Designing a nanobody against the enamine deaminase RidA

The target is RidA, a bacterial enzyme that clears reactive enamine intermediates. The site combines the face of a helix with neighbouring loops.

Target sequence: MSNIIHKNPKTLFDPTPFAFAHATSTPDHGRYVFISGQSGGQDLKHSLSKDFRTQVQFALRNLETVLKEYDLKPDDVLKITVLIVDHNQEKLAIWTEEMHKTWKNNQFPASTLIPVPRLALNDMMVEVDAIAFMQE

Starting nanobody: QVQLQESGGGSVQAGGSLRLSCVASGSISSIFSMDWYRQAPGKQRELVAGILTLGVTYYGDFVKGRFTISRDNAKNTVYLQMDSLKPEDTAVYYCAALTLSDDGRAYTYWGHGTQVTVSS

Predicted structure:
Amino acid sequence: MSNIIHKNPKTLFDPTPFAFAHATSTPDHGRYVFISGQSGGQDLKHSLSKDFRTQVQFALRNLETVLKEYDLKPDDVLKITVLIVDHNQEKLAIWTEEMHKTWKNNQFPASTLIPVPRLALNDMMVEVDAIAFMQE
Amino acid sequence: QVQLQESGGGSVQAGGSLRLSCVASGSISSIFSMDWYRQAPGKQRELVAGILTLGVTYYGDFVKGRFTISRDNAKNTVYLQMDSLKPEDTAVYYCAALTLSDDGRAYTYWGHGTQVTVSS
């Protein structure tokens, strides 16, 4: 039951194939939840797959785990920032496919994707943070 | 560099079905997504359905399970199966190919459109 408003001006390209919205906003009072960057860590020891898609899947799963602590879902996310090590077109396709699997109703967050040379720990390939909204 | 040819439009009574086809040719290796859009007179163009190169599909909110996009990679053809058609589905339906070149340039190629008319 997300109350987030998505705005995609018709004079801009349709961002849906790339799995983002041009803007998101809220209509009412509530709480913002600021979610630290989530890696593709698979377990308590922060095991990382060597496969980019697998790290993306776990990063999004980890984001969902944090959201669930607030009884929130992906549809409650206003904005993400995505950091991808050595970004390229194949990684973009993988990222967007996994985003479409996670946001099944095309109600995507606003998004910035940033190519980076490295992340905090060796072998991290992706990190995603988020700002979510809990309506009161 | 991508040419798109739609077919399968026509007139049908409410509750009926139509299947649209879009054949892509030319520099098709750069295609990132294939999409169907529609535009009714006096209205803005709106997304109907799309399919990413790796196979994930998505739909406009108004579809509500009535339409299905699919693809035949051997024929470079994307299909839109439209069931339970309503008069408000009357529009010109356009096939679109979003391409992404190796150097990151994005461009959308459009077909000429095919008319769908749904009578009440």

Every structure and outcome here is a computed prediction rather than a measurement. Numbering runs sequentially along each chain, not by an antibody scheme.

At the start, the binder's CDR loops meet the target helix from Gln89 to His100 and a target loop carrying Thr16, Pro17 and Phe18. Its framework reaches target Lys10, Asp14 and Thr16. All swaps are in the binder, and each design is made from and compared with the best design so far.

1. Phe32 lies against target Phe18, Leu92, Ala93 and Thr96, while Leu54, Val56 and Tyr58 together cover target Thr16, Pro17, Ala93, Glu97 and His100. If Phe32Arg + Leu54Asn + Val56Tyr + Tyr58Leu were made, would binding suffer? Result: Yes, predicted binding suffers greatly, and the binder cannot be placed reliably. Burying a charge at position 32 may be costly, but no swap is tested alone.

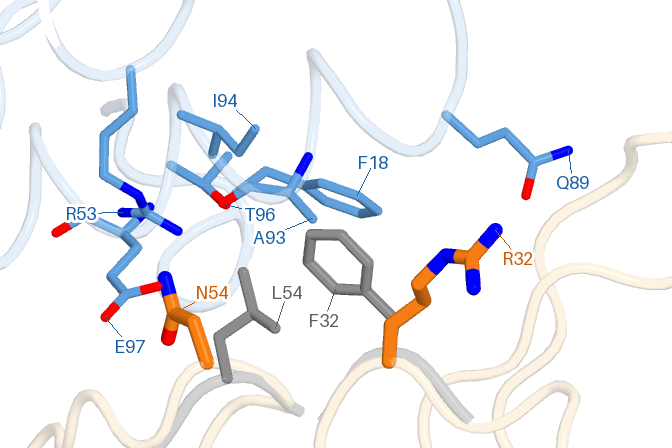
Leu54Asn and Phe32Arg laid onto the earlier pose, with old side chains gray, new ones orange and target residues, including Phe18, Ala93 and Glu97, blue. Each close-up shows one of several predicted models, with close polar atoms joined by dashes; the text goes by what most predictions agree on, which may be fewer bonds.

2. Val56 rests on target Glu97 and His100, and Gly104 grazes target Gln89. Which should bind more strongly, Val56Ala + Gly104Leu or the starting design? Result: The variant is predicted to be stronger and becomes the best design so far. Ala56 keeps both contacts and adds a backbone hydrogen bond to Glu97. Leu104 covers target His87 and Gln89, and Leu100 reaches target Leu92, although Ser101 loses its backbone bond to Gln89. A closer CDR2 fit and more buried CDR3 surface may both contribute.

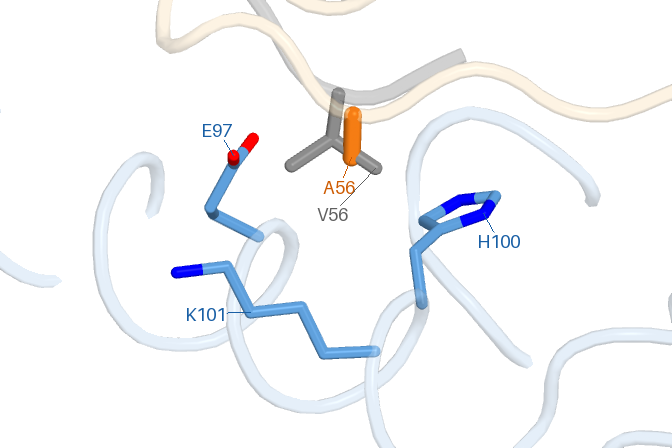
Val56Ala with target Glu97, His100 and Lys101.

3. Leu52 contacts target Pro17, Thr96 and His100, and Leu104 contacts target His87 and Gln89. Should we expect Leu52Phe + Leu104Asn to improve the binder? Result: No, expect a steep decline. No dependable bound arrangement emerges. The ring may crowd position 52, or asparagine may sacrifice leucine's nonpolar contact.

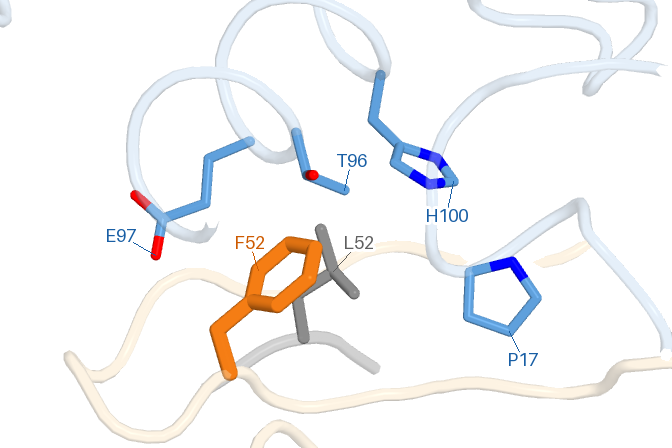
Leu52Phe with target Pro17, Thr96, Glu97 and His100.

4. Leu52, Leu54 and Ala56 line the target helix from Ala93 to His100, and Thr53 skims target Ala93. How does Leu52Ile + Thr53Asn + Leu54Lys + Ala56Val affect affinity? Result: Predicted affinity decreases. Ile52 leaves target Pro17 and Thr96, Lys54 keeps only target Glu97, and Val56 lacks the backbone bond to it. Any attraction between lysine and glutamate seems too little to offset these losses.

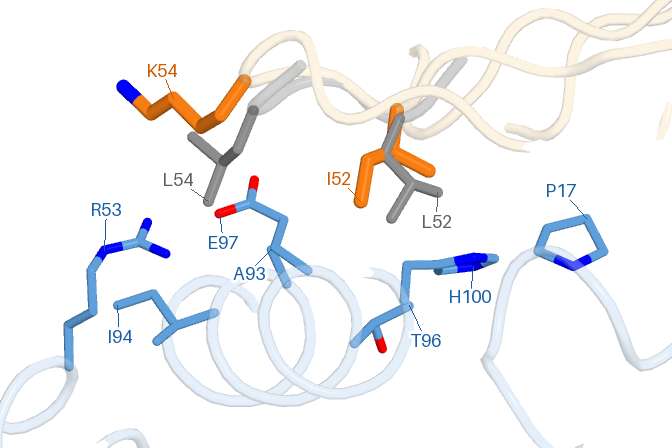
Leu52Ile and Leu54Lys with target Pro17, Ala93, Ile94, Thr96, Glu97 and His100.

5. Ser101 only brushes target Gln89, while Leu104 sits against target His87 and Gln89. Does Ser101Asp + Leu104Gly help or hurt? Result: It hurts predicted binding. Asp101 makes a backbone hydrogen bond to Gln89, but Gly104 hardly reaches the target and Leu100 loses target Leu92. The lost packing probably outweighs the new bond.

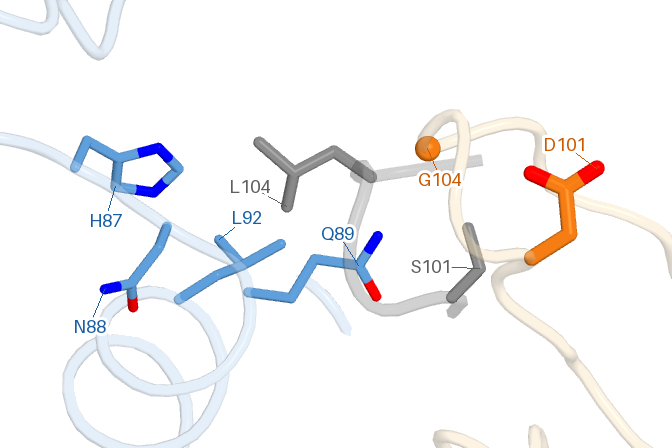
Leu104Gly and Ser101Asp with target His87, Asn88, Gln89 and Leu92.

6. Leu52 touches target Pro17, Thr96 and His100, and Ala56 bonds through its backbone to target Glu97. Would binding suffer with Leu52His + Ala56His? Result: Yes, modelled binding suffers badly. His52 hydrogen-bonds to target Thr96 and the Ala93 backbone. His56 bonds to the target His100 backbone and touches target Lys101, but leaves Glu97. Extra hydrogen bonds need not help, and bulk at position 56 may spoil the fit.

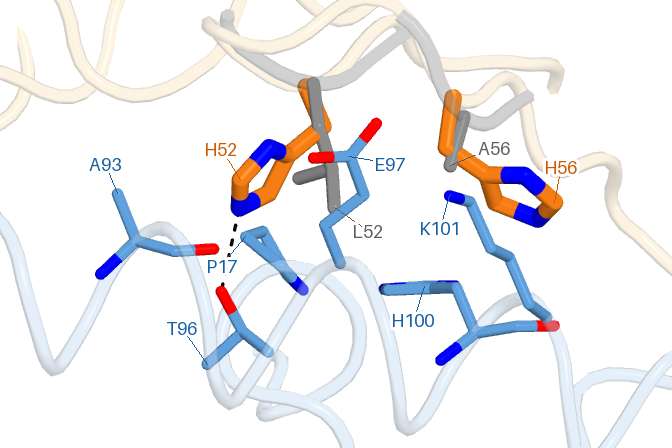
Leu52His and Ala56His with target Ala93, Thr96, Glu97, His100 and Lys101.

7. Thr53 grazes target Ala93, Leu54 and Ala56 share target Glu97, and Leu104 meets target His87 and Gln89. Which should bind more strongly, Thr53Asn + Leu54Lys + Ala56Val + Leu104Gly or the best design so far? Result: The best design so far, by a wide predicted margin. The variant has no trustworthy placement. It undoes both swaps from design 2 and replaces a contacting leucine with a charge, so the losses plausibly accumulate.

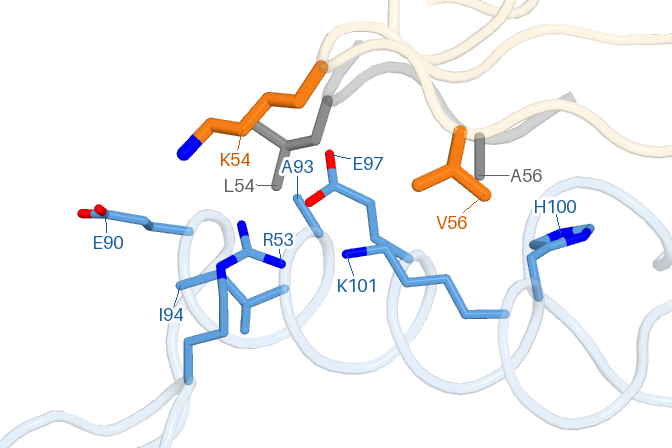
Leu54Lys and Ala56Val with target Ala93, Ile94, Glu97 and His100.

8. Leu98 leans on target Pro17 and Phe18, and Ser101 lightly touches target Gln89. If we introduce Leu98Met + Ser101Gln, should the binder improve? Result: No, expect a large decline. Met98 keeps Phe18 but loses Pro17, Gln101 adds nothing, and Phe32 loses target Leu92. Branched leucine may fit this nonpolar patch better than flexible methionine.

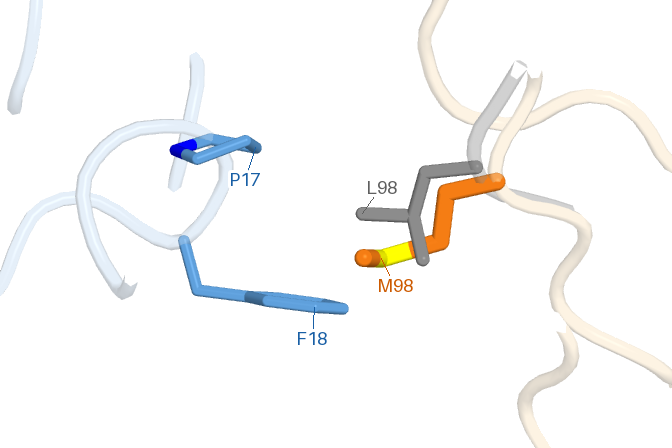
Leu98Met with target Pro17 and Phe18.

9. Tyr58 spans target Thr16, Pro17 and His100, and Leu100 contacts target Gln89 and Leu92. What does Tyr58Trp + Leu100Phe do to affinity? Result: Computed affinity drops sharply, and the binder's position becomes uncertain. Both swaps enlarge side chains already in contact, so crowding is a possible cause.

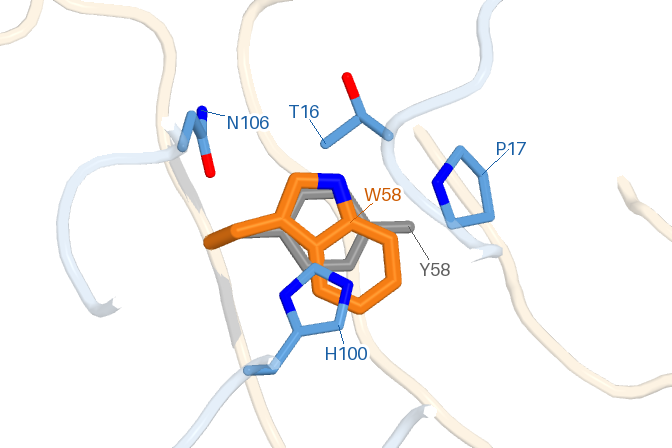
Tyr58Trp laid onto the earlier pose, with target Thr16, Pro17, His100 and Asn106.

10. Leu52 meets target Pro17, Thr96 and His100. Thr53 and Asp102 skim target Ala93 and Gln89 respectively, and Ala106 makes no lasting contact. Does Leu52His + Thr53Val + Asp102Glu + Ala106Leu help or hurt? Result: It helps predicted binding, and all four swaps carry forward. His52 hydrogen-bonds to target Thr96, Glu97 and the Ala93 backbone, and Leu106 reaches target Phe18. Val53 and Glu102 stay peripheral. The polar bonds and added nonpolar contact may share the credit. Since histidine is accepted here, His56 looks the likelier problem in design 6.

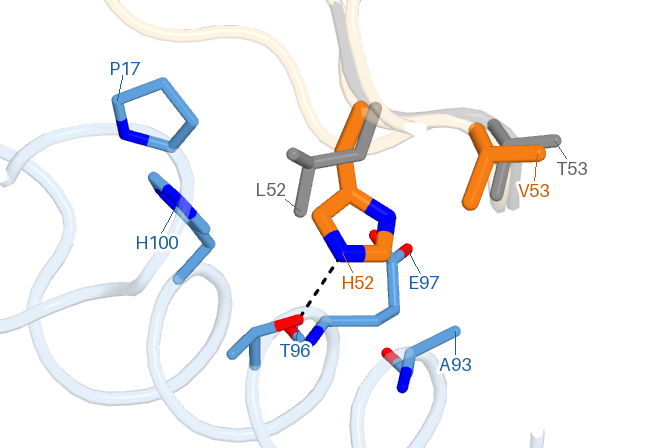
Leu52His and Thr53Val with target Pro17, Ala93, Thr96 and Glu97.

11. Phe32 nestles among target Pro17, Phe18, Leu92, Ala93 and Thr96. Ser33 grazes Pro17, Leu104 covers target His87 and Gln89, and Thr108 has no regular partner. Would Phe32Trp + Ser33Pro + Leu104Glu + Thr108Lys make binding suffer? Result: Yes, predicted binding suffers severely, with no convincing complex. Tryptophan may overfill the space, proline may distort CDR1, and glutamate may be a poor substitute for nonpolar leucine.

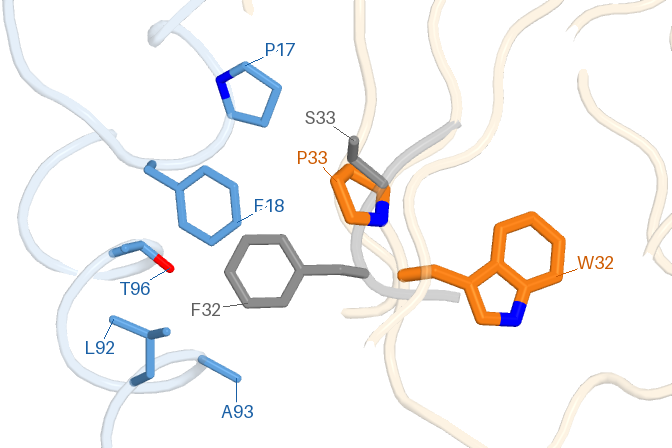
Phe32Trp and Ser33Pro laid onto the earlier pose, with target Pro17, Phe18, Leu92, Ala93 and Thr96.

12. Gly55 just reaches target Glu97, and Tyr58 lies on target Thr16, Pro17 and His100. Which should bind more strongly, Gly55Tyr + Tyr58Phe or the best design so far? Result: The best design so far is predicted to be much stronger. Phe58 keeps the same partners and Tyr55 finds no stable one, so the contacts do not explain the gap. The loop may need glycine's flexibility, or the Tyr58 hydroxyl may matter.

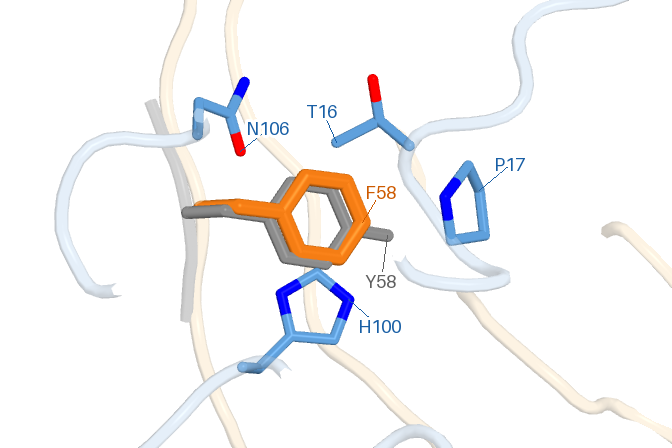
Tyr58Phe with target Thr16, Pro17, His100 and Asn106.

13. Leu54 covers target Ala93, Ile94 and Glu97, and Leu98 covers target Pro17 and Phe18. Should we expect improvement from Leu54Ile + Leu98Tyr? Result: No, expect a marked decline. The complex is too uncertain to show contacts. Tyrosine may be too large at position 98, or isoleucine's earlier branch may fit the helix poorly.

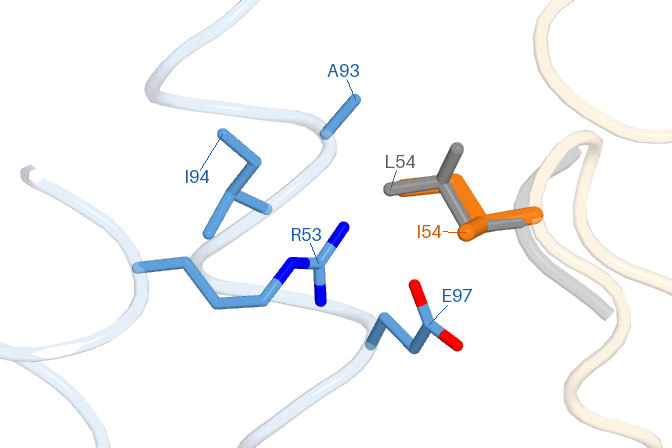
Leu54Ile with target Arg53, Ala93, Ile94 and Glu97.

14. Asp35 makes only glancing contact with target Pro17, as Ser101 does with target Gln89. How does Asp35Thr + Ser101Asp affect affinity? Result: Predicted affinity increases, making this the best design so far. Both new residues remain marginal and Leu98 loses target Phe18, so the contacts do not account for the gain. Removing a charge near nonpolar Pro17 may help. Asp101 also appears in design 5, suggesting that Leu104Gly drives that decline.

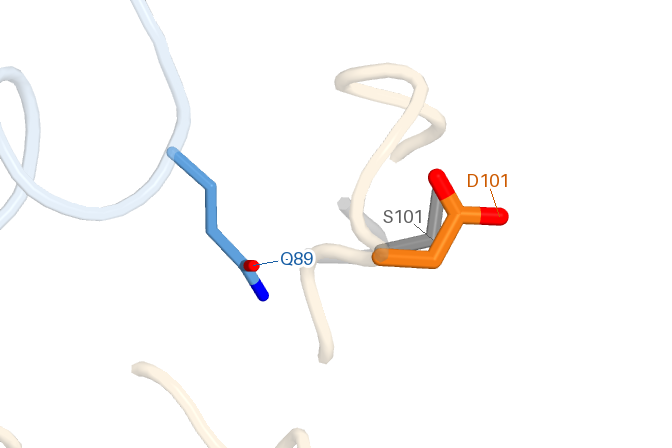
Ser101Asp with target Gln89.

15. Thr35 brushes target Pro17. Leu100 lies against target Gln89 and Leu92, with a backbone hydrogen bond to Gln89. Does Thr35Met + Leu100Gln help or hurt? Result: It hurts predicted binding greatly, leaving no reliable placement. Polar glutamine may suit Leu92 poorly, and methionine may need more room than position 35 offers.

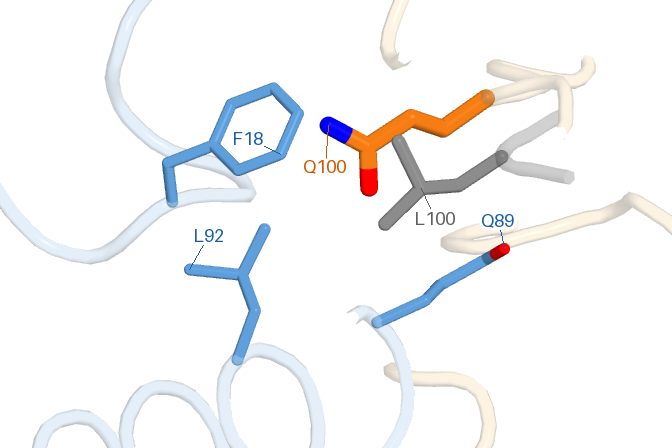
Leu100Gln with target Phe18, Gln89 and Leu92.

16. Ser33 skims target Pro17, and Leu104 rests on target His87 and Gln89. If Ser33Ala + Leu104Gly were made, would binding suffer? Result: Yes, a large loss is predicted. Ala33, Leu98 and Leu106 gain packing against target Pro17, Phe18 and Phe13 respectively, and Asp101 takes over the backbone bond to Gln89 from Leu100. However, position 104 gives up its packing and Leu100 loses target Leu92. As in design 5, Leu104 seems to support neighbouring contacts as well as its own.

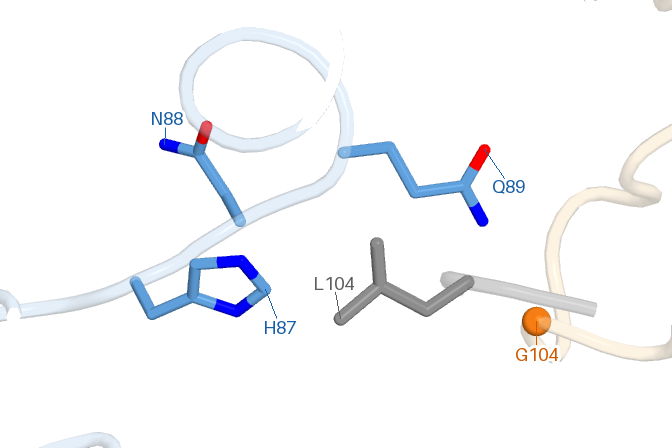
Leu104Gly with target His87, Asn88 and Gln89.

17. Thr35 lightly touches target Pro17, and Leu100 engages target Gln89 and Leu92. Which should bind more strongly, Thr35Pro + Leu100Tyr or the best design so far? Result: The prediction heavily favors the best design so far. Tyr100 keeps leucine's contacts and, along with Leu98, reaches target Phe18, but Leu104 loses target His87 and Pro35 has no stable contact. The ring may displace CDR3, or proline may disturb the strand around position 35.

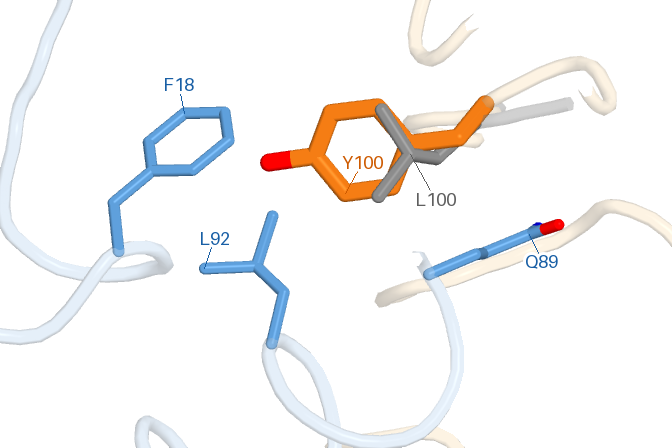
Leu100Tyr with target Phe18, Gln89 and Leu92.

18. Phe32 bridges the target's Pro17 loop and its helix, and His52 hydrogen-bonds to target Ala93, Thr96 and Glu97. If we introduce Phe32Leu + His52Val, should the binder improve? Result: No, expect a steep decline, with no well-defined complex. Leucine offers less surface and valine's side chain cannot hydrogen-bond, so both swaps probably weaken the centre of the interface.

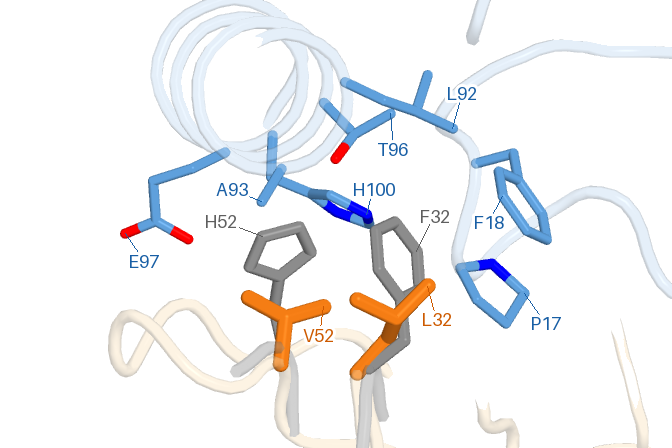
Phe32Leu and His52Val laid onto the earlier pose, with target Pro17, Phe18, Ala93, Thr96 and Glu97.

The best overall is design 14, which is predicted to bind far better than the start. It carries Asp35Thr + Leu52His + Thr53Val + Val56Ala + Ser101Asp + Asp102Glu + Gly104Leu + Ala106Leu.

Final nanobody: QVQLQESGGGSVQAGGSLRLSCVASGSISSIFSMTWYRQAPGKQRELVAGIHVLGATYYGDFVKGRFTISRDNAKNTVYLQMDSLKPEDTAVYYCAALTLDEDLRLYTYWGHGTQVTVSS

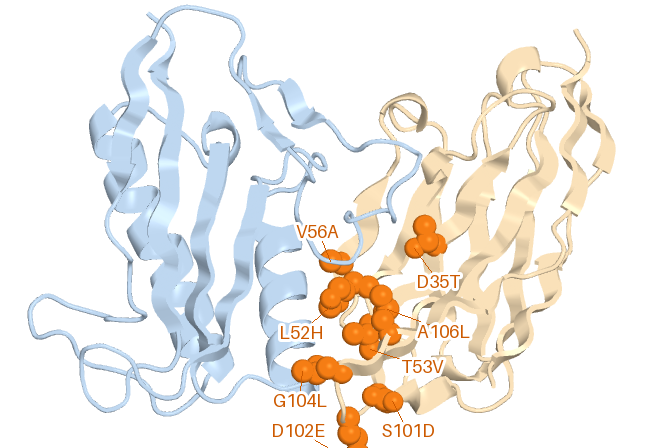
The whole final complex, with the target pale blue, the binder pale orange and side chains that differ from the start as orange spheres.

What does this target want from a binder? Because swaps always come in groups, preferences at single positions are inferences. The predictions favor a nonpolar core around target Pro17 and Phe18, supplied by binder Phe32, Tyr58, Leu98 and Leu106, with the two aromatic residues also reaching the helix. Along that helix they favor binder His52 for hydrogen bonds to target Ala93, Thr96 and Glu97, Leu54 for packing, and a small Ala56 whose backbone bonds to target Glu97. Around target His87, Gln89 and Leu92 they favor leucines at binder positions 100 and 104. At the rim, binder Tyr37 and the Tyr59 backbone hydrogen-bond to target Asp14 and Asn106, while binder Gln44 and Leu47 touch target Lys10 and Thr16, though none of these is varied.

The predictions disfavor designs that replace binder Phe32 or Tyr58, trade Leu104 for glycine or a polar residue, enlarge Gly55 or Ala56, put aromatic rings at 98 or 100, or introduce proline at 33 or 35. Overall, they favor keeping a close fit, since added contacts often fail to make up for those lost.